The starting design is a 66-residue minibinder of three helices, set against dehydrogenase/reductase SDR family member 4 from Neoheterodontei. All structures and outcomes described here come from computation, and none was measured in an experiment.

Target sequence: MGKFKEKVAIVTASSDGIGFAIAERLASEGACVMVSSRKHQNVDGAVRELKDKGYYHVSGMVCHVANKEHRSRMIEKTVEEFGGIDFLVSNAAVNPIFGPILDSTEEAWDKIFDVNVKSTFFLVKEVVPYMVKRGGGSIVIVSSQGGYTPSQLMGAYSVSKTALLGLVKALVPQLTQMNIRVNAIAPGVIKTRFSEKLWKGNNEISDNYLNTIPLRRFAEAYECAGAVSFLLSDDASYVTGETVAISGGVSNRL

Starting design: EKMTRDEIIEAIMELLEELFETDPREMLRVFMELPNMTIESLEDMLEQLEEQYAQKEANGDGDDDR

Folding the sequences together gives this model.
Amino acid sequence: MGKFKEKVAIVTASSDGIGFAIAERLASEGACVMVSSRKHQNVDGAVRELKDKGYYHVSGMVCHVANKEHRSRMIEKTVEEFGGIDFLVSNAAVNPIFGPILDSTEEAWDKIFDVNVKSTFFLVKEVVPYMVKRGGGSIVIVSSQGGYTPSQLMGAYSVSKTALLGLVKALVPQLTQMNIRVNAIAPGVIKTRFSEKLWKGNNEISDNYLNTIPLRRFAEAYECAGAVSFLLSDDASYVTGETVAISGGVSNRL
Amino acid sequence: EKMTRDEIIEAIMELLEELFETDPREMLRVFMELPNMTIESLEDMLEQLEEQYAQKEANGDGDDDR
């Protein structure tokens, strides 16, 4: 029985990628986990995969995080099935446009901030009463290296990821009064099968990517999940208001 | 039948190179972000890029003056 026995976690955008690795890690440590994503088949697939691995206290819900009714139904289902909420991992984000930042449209800006920033805040606000009822809680917001070092082709998205760093700080004074900790992670490059092909097929391209990373490798998704597990756990009881870069040593601001 | 995460990422990078002729360092920054995204976000991004490409063709952008 793991360190999160009887703990209940919501992980948004968790049908694949780092969100799934986080959901799996929490389930493997004894948590009840609500998995969510925007598409029914992806949610069902993720829940089935977790159950096939022996993690039976998992459930899923389609949730477009910018939709208040969807957030409400996900929270209600989580409480109904698992009895409360102890952890929130907010991982959903979108980028609806590429190009120079001055070519961004008002519609793209609205969408990016609505999903990446506003929905994150309101999801936090909406889980807080349930965490208070449980005697406290812990929240991890997933930002990005792009929040420190913006991409010029994903400029508004990068600004939204920077905004999440500030949101974590802004939440601390009120959440600490409620025995709730809030932190973020800023992942760097996560290994994919595509990146493995680059290593095997083209050393020049691989060298260009890896030269920016002091550890000289991409991270595994489970390495991000480990940092989230620590931040959610009582081992991080004095850690709040922090962003942990998971970058292999890629330079950030001080 | 459906594209994998890796196929979607590759398609995105190919379209970006065709659309934006930006320096290699910026392409690397985009590539560093894409693996961190969900497949649903990647699918939406690819669809958007295909739309941007179609709009560029409709506007006659690029070097096809003679």

The binder's first helix lies against target F194 and F98. Its second runs past the target's S151 to M154 loop and reaches S144, Y157 and the stretch from G188 to T192. Its third forms salt bridges with target R38 and K39, then continues toward F98. Each candidate is made from the best design so far and compared with it.

Problem 1. What is the expected effect on binding of L to S at position 16 together with E to L at position 26?

Solution. They are expected to diminish binding greatly, and both are dropped. Binder L16 rested on target F98, while binder E26 hydrogen bonded to target S151 and the backbone of Q152 and L153. Serine offers little to an aromatic ring, and a leucine side chain cannot hydrogen bond. Either loss could matter, but the candidate has no reliable modelled placement from which to read new contacts.

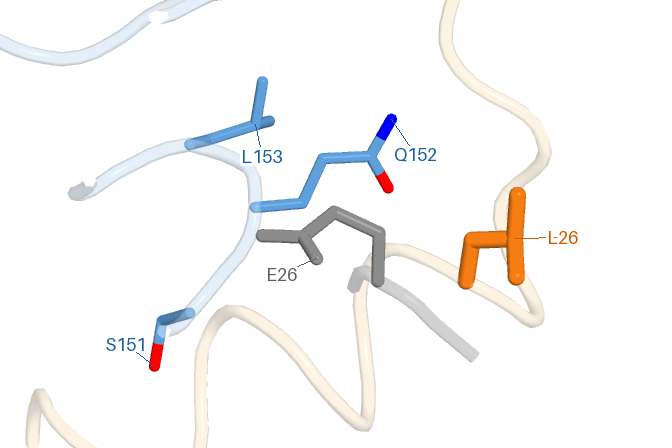
E to L at position 26 beside target S151, Q152 and L153, with the old side chain gray, the new one orange and target residues blue. Only one of the repeated predictions is pictured each time, with dashes for its possible hydrogen bonds; the description keeps to bonds found in a majority of the models.

Problem 2. Are F to Y at position 20 and F to I at position 31 predicted to strengthen or weaken binding?

Solution. Neither; predicted binding stays about the same, and the starting design remains in place. In the binder's first loop, Y20 keeps the contacts with target F98, G99 and L153, adds P100 and hydrogen bonds to the F98 backbone. In the second helix, the smaller I31 still meets target F194 but loses S195, Y209 and F218. A gain may be offsetting a loss, or both changes may matter little.

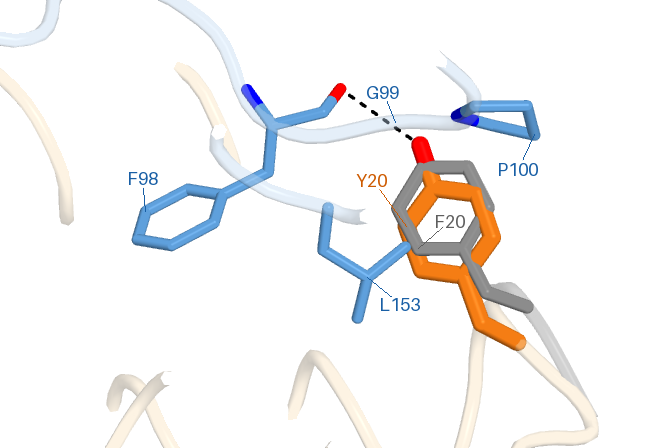
F to Y at position 20, with target F98, G99, P100 and L153.

Problem 3. Sort the candidate with M to R at position 32 and E to D at position 40 into a bin: stronger binder, weaker binder or no change.

Solution. Stronger binder, by prediction, and both substitutions are carried forward. Binder M32 touched only target V189. Arginine, long and with a polar tip, also lies along Q145 and G188 and hydrogen bonds to the T149 backbone. At the start of the third helix, the shorter D40 keeps hydrogen bonds with target R38 and N42 but gives up those to S37 and the K39 backbone. Binder D6 also loses its bond to the target R193 backbone. The arginine's wider reach is a plausible source of the gain, though neither substitution is tested alone.

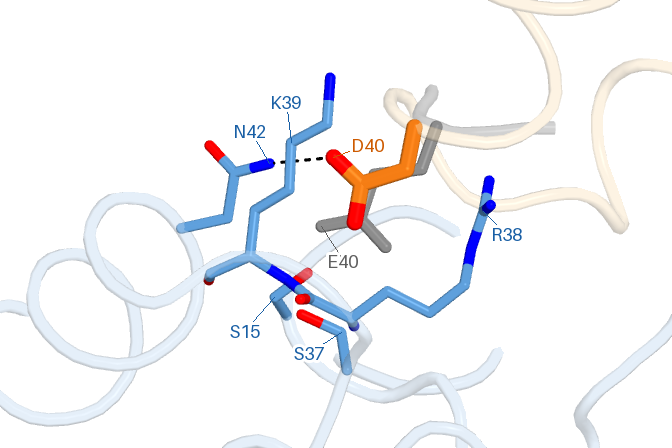
E to D at position 40, with target S37, R38, K39 and N42.

Problem 4. With E to S at position 33, how does the candidate bind compared with the best design so far?

Solution. It is predicted to bind more weakly, so E33 stays. From the binder's second helix, this glutamate hydrogen bonds to target S144, Y157 and the G146 backbone. Serine still touches M154 and Y157 but makes none of those bonds, and binder I12 loses contact with target F98. The site seems to need a polar group on a side chain long enough to reach its partners.

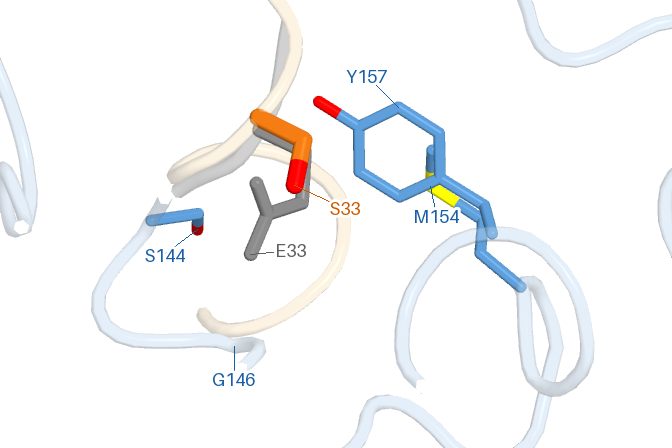
E to S at position 33, with target S144, G146, M154 and Y157.

Problem 5. Do M to Y at position 37 and L to F at position 49 make a stronger binder than the best design so far?

Solution. No, the prediction is much weaker, and neither is kept. Binder Y37, in the loop after the second helix, adds target A93 and V94 to the existing Y157 contact. Binder F49 meets target F98 as leucine did. Elsewhere, binder D40 gains a hydrogen bond to target S37, but binder E26 loses its bonds to target S151 and the L153 backbone. The bulkier rings may shift the binder enough to disturb a distant polar contact.

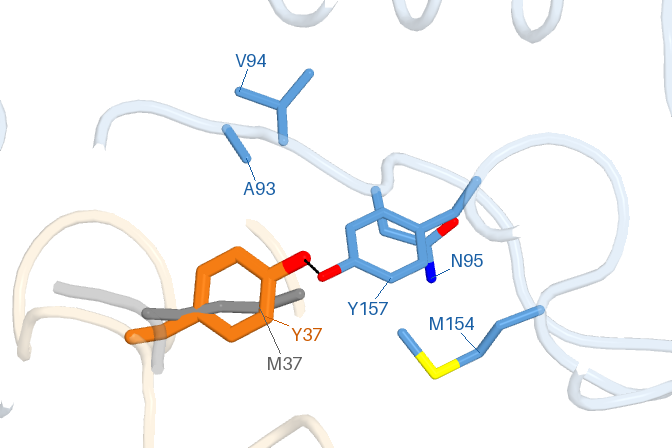
M to Y at position 37, with target A93, V94, N95, M154 and Y157.

Problem 6. Label R to K at position 5 plus M to I at position 45 as a gain, a loss or neutral for binding.

Solution. A large predicted loss, and both are discarded. Binder K5 preserves the salt bridge with target D16. In the third helix, I45 keeps target F98 but loses N95, and binder I12 parts from F98. A shorter, branched side chain may fit here less well than flexible methionine, although these modest contact changes do not fully explain so large a drop.

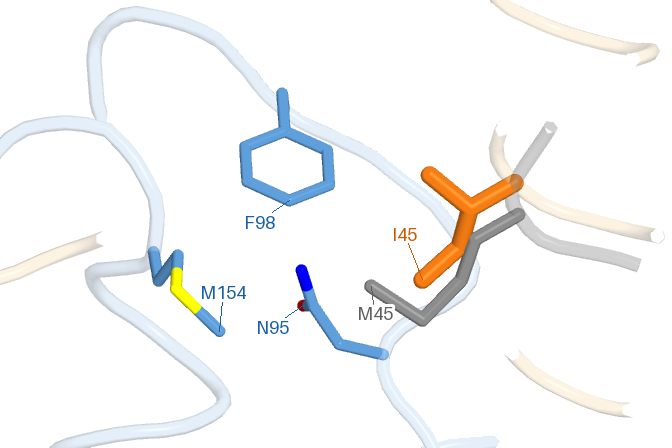
M to I at position 45, with target N95, F98 and M154.

Problem 7. What effect on binding is expected from M to Y at position 13?

Solution. Essentially none is expected, so methionine stays. In the binder's first helix, M13 only grazes target F194, whereas tyrosine lies against it. Binder Q48 gains contact with target P96, while binder F31 loses target V189. The ring appears to be tolerated, with no net benefit.

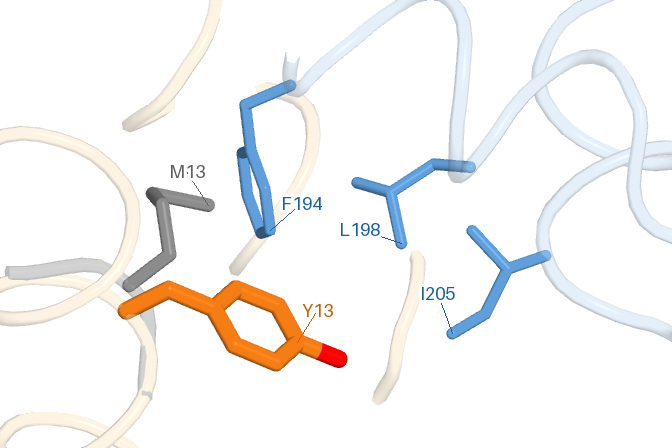
M to Y at position 13, with target F194, L198 and I205.

Problem 8. Is I to R at position 12 predicted to strengthen or weaken binding?

Solution. It is predicted to weaken it severely, and is rejected. Binder I12 sits in the first helix against target F98. With arginine there, the model finds no trustworthy arrangement of the complex. A long, charged side chain probably suits this hydrophobic patch poorly, and it could also disrupt packing between the binder's own helices.

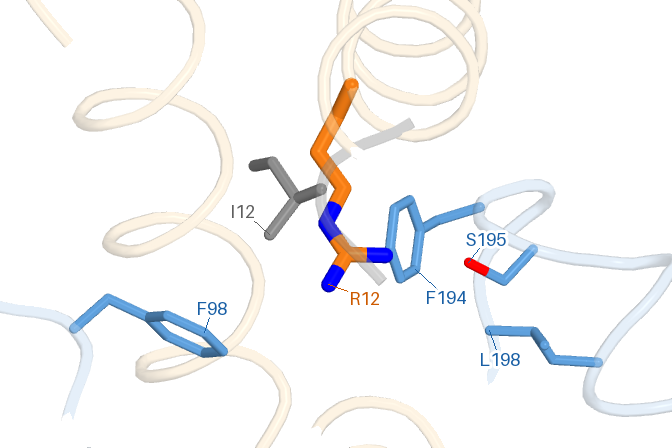
I to R at position 12, with target F98, F194, S195 and L198.

Problem 9. Where does the candidate with E to F at position 10 and E to V at position 33 belong: stronger, weaker or unchanged?

Solution. Much weaker, as modelled, so both glutamates remain. Binder F10 touches target L198 in place of F194. Binder V33 keeps contact with target M154 and Y157 but cannot hydrogen bond to S144, Y157 or G146, and binder M37 moves from target Y157 to V94. Losing those bonds echoes the serine result, though position 10 may share the blame.

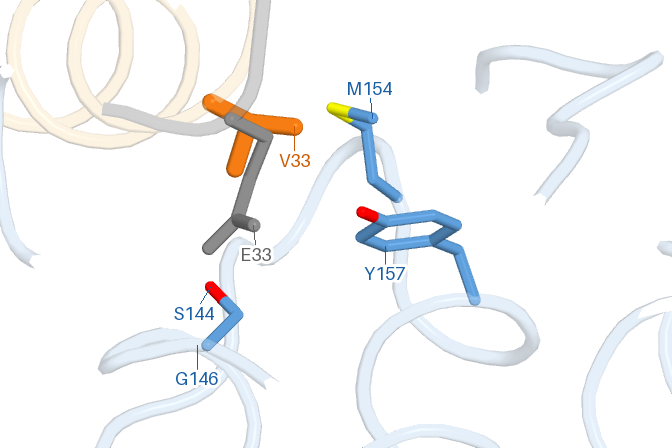
E to V at position 33, with target S144, G146, M154 and Y157.

Problem 10. Describe how the candidate with E to H at position 26 binds relative to the best design so far.

Solution. Its computed binding is weaker, and E26 is retained. This glutamate in the binder's second helix engages target S151, Q152 and L153, while histidine contacts and hydrogen bonds to Q152 alone. A new bond from binder R29 to the target P150 backbone does not appear to compensate. A carboxylate is well suited to accepting hydrogen bonds from a loop's backbone NH groups, which may be why it fits better.

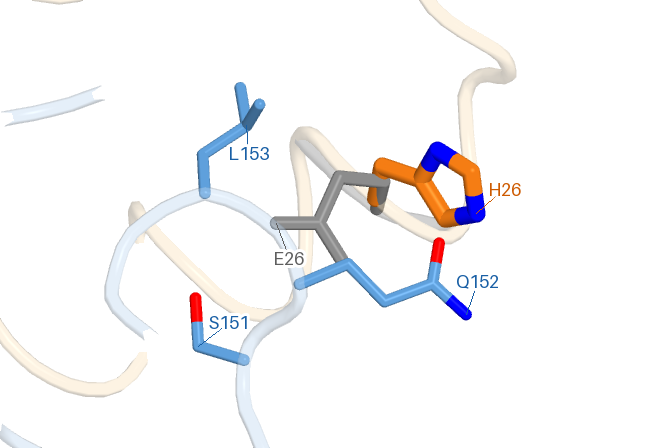
E to H at position 26, with target S151, Q152 and L153.

Problem 11. Is the candidate with R to Q at position 5 and R to Y at position 32 a stronger binder than the best design so far?

Solution. No, it is predicted to be far weaker, and both arginines stay. Uncharged binder Q5 loses the salt bridge to target D16 and merely brushes T192. Binder Y32 keeps target V189 and hydrogen bonds to T212, but leaves Q145, T149 and G188. Binder E26 again loses its bonds to target S151 and L153. New hydrogen bonds from binder K2 to target N42 and from binder N36 to target G188 seem insufficient to compensate, and the drop cannot be assigned to either substitution.

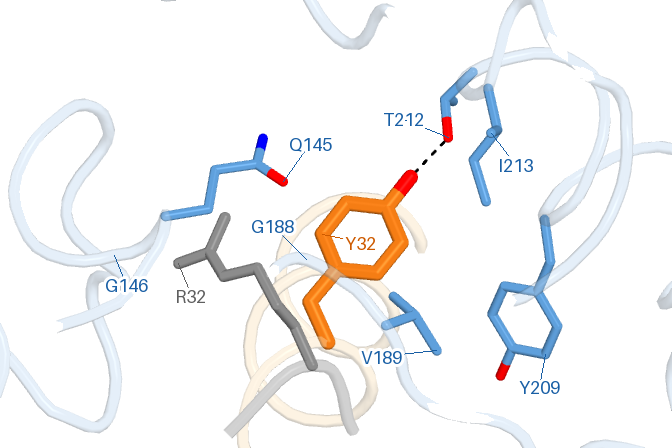
R to Y at position 32, with target Q145, G188, V189, Y209 and T212.

Problem 12. Is D to N at position 44 a gain, a loss or neutral for binding?

Solution. A predicted loss, so aspartate stays. Binder D44, in the third helix, forms a salt bridge with target R38. Asparagine is similar in size but uncharged, and hardly meets that arginine. Binder D40 trades its hydrogen bonds with target R38 and N42 for salt bridges to R38 and K39, and binder S41 bonds to R38. The drop despite this rearrangement suggests that the charge at position 44 matters.

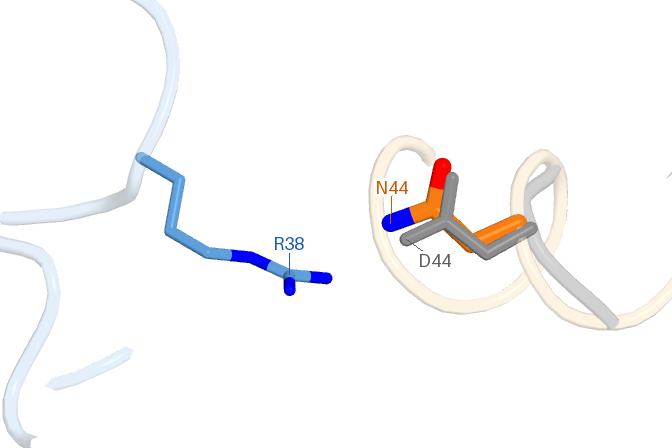
D to N at position 44, with target R38.

Problem 13. What should be expected of binding after N to H at position 36 and S to A at position 41?

Solution. Binding is expected to be enhanced, and both are carried forward. At the end of the binder's second helix, N36 contacts target I18. Histidine keeps that contact, extends to S144 and P187, and hydrogen bonds to the G188 backbone. Binder A41 gives up serine's bond to the target A93 backbone, and binder E33 loses its bond to target Y157. The ring may fill its site better while remaining polar, but alanine's contribution cannot be separated from it.

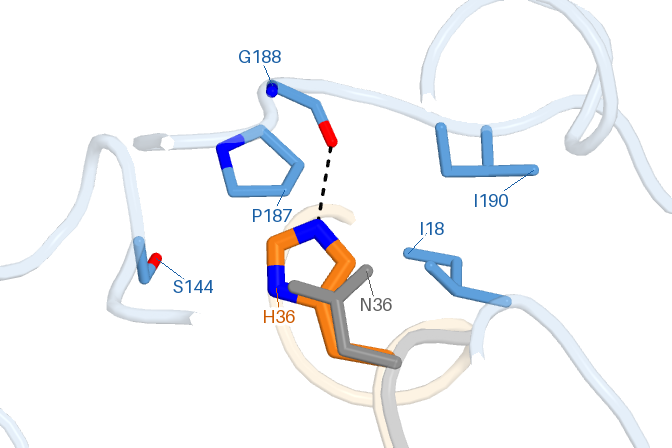
N to H at position 36, with target I18, S144, P187 and G188.

Problem 14. Do L to I at position 34 and Q to R at position 48 strengthen or weaken predicted binding?

Solution. They weaken it sharply in the prediction, and neither is adopted. Binder L34 and Q48 only skim target F98 and P96, respectively, and the candidate yields no dependable bound structure. The contacts do not explain this result. Isoleucine's branching near the backbone might disturb the second helix, or arginine might fit poorly, but both ideas are conjecture.

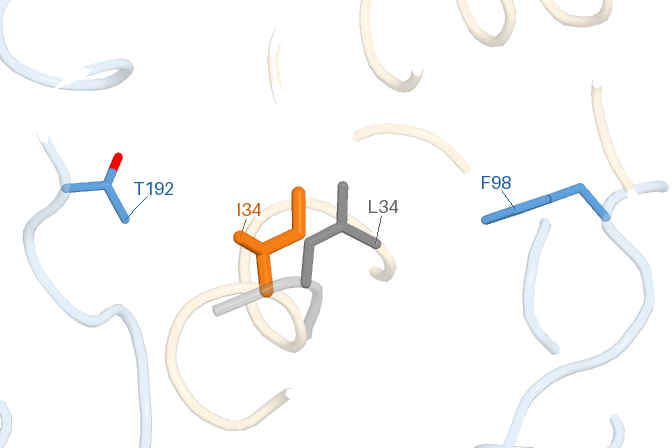
L to I at position 34, with the candidate laid onto the earlier design's pose beside target F98 and T192.

Problem 15. Place P to T at position 35 in one of three bins: stronger binder, weaker binder or no change.

Solution. Stronger binder, according to the prediction, and the substitution is kept. Binder P35, late in the second helix, rests on target T192. Threonine instead lies against I190 and hydrogen bonds to its backbone, while binder H36 gains a bond to the target P187 backbone. Proline can donate no hydrogen bond, so threonine probably makes better use of this exposed stretch of target backbone.

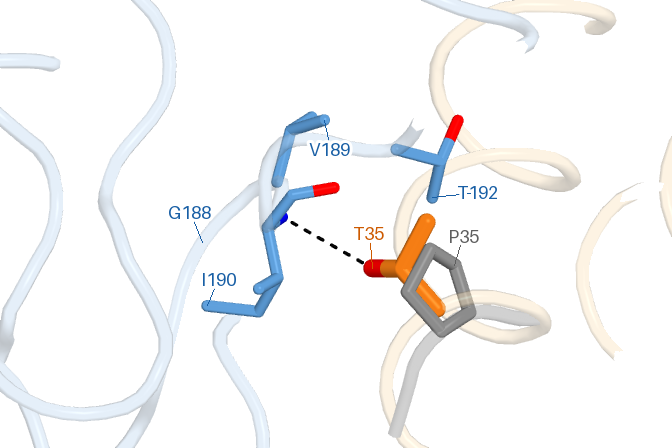
P to T at position 35, with target G188, V189, I190 and T192.

That candidate is the best design overall. It carries M to R at position 32, P to T at position 35, N to H at position 36, E to D at position 40 and S to A at position 41. Its interface is modelled with confidence, and its predicted binding is far better than that of the starting design.

Final design: EKMTRDEIIEAIMELLEELFETDPREMLRVFRELTHMTIDALEDMLEQLEEQYAQKEANGDGDDDR

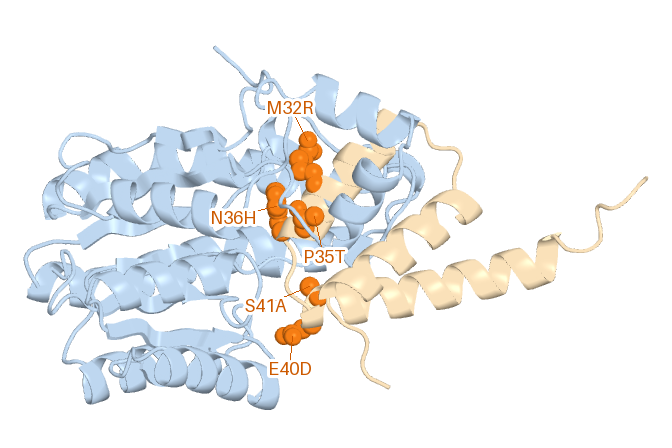
The whole final complex, with the target pale blue, the binder pale orange and the side chains that differ from the start shown as orange spheres.

Against this target, the predictions favor a second helix whose polar side chains reach the target's backbone. That means glutamate at binder position 26 for the target's S151 to L153 loop, glutamate at 33 for target S144 and G146, and threonine at 35 for target I190. Arginine at binder position 32 and histidine at 36 suit the region around target G188, though each arrived with a second substitution. Charges are best matched, with binder D44 facing target R38, supported in the model by binder D40 and E43 near target R38 and K39 and by binder R5 at target D16.

The predictions also favor keeping hydrophobic side chains around target F98, most clearly binder I12, with L16, F20, M45 and L49 alongside it. They count against a positive charge at binder position 12, a neutral amide at 44, and replacements at 26 or 33 that give up glutamate's hydrogen bonds. Extra aromatic bulk is no sure route to improvement: it makes no predicted difference at position 13, and at 37 and 49 together it comes with a large predicted loss.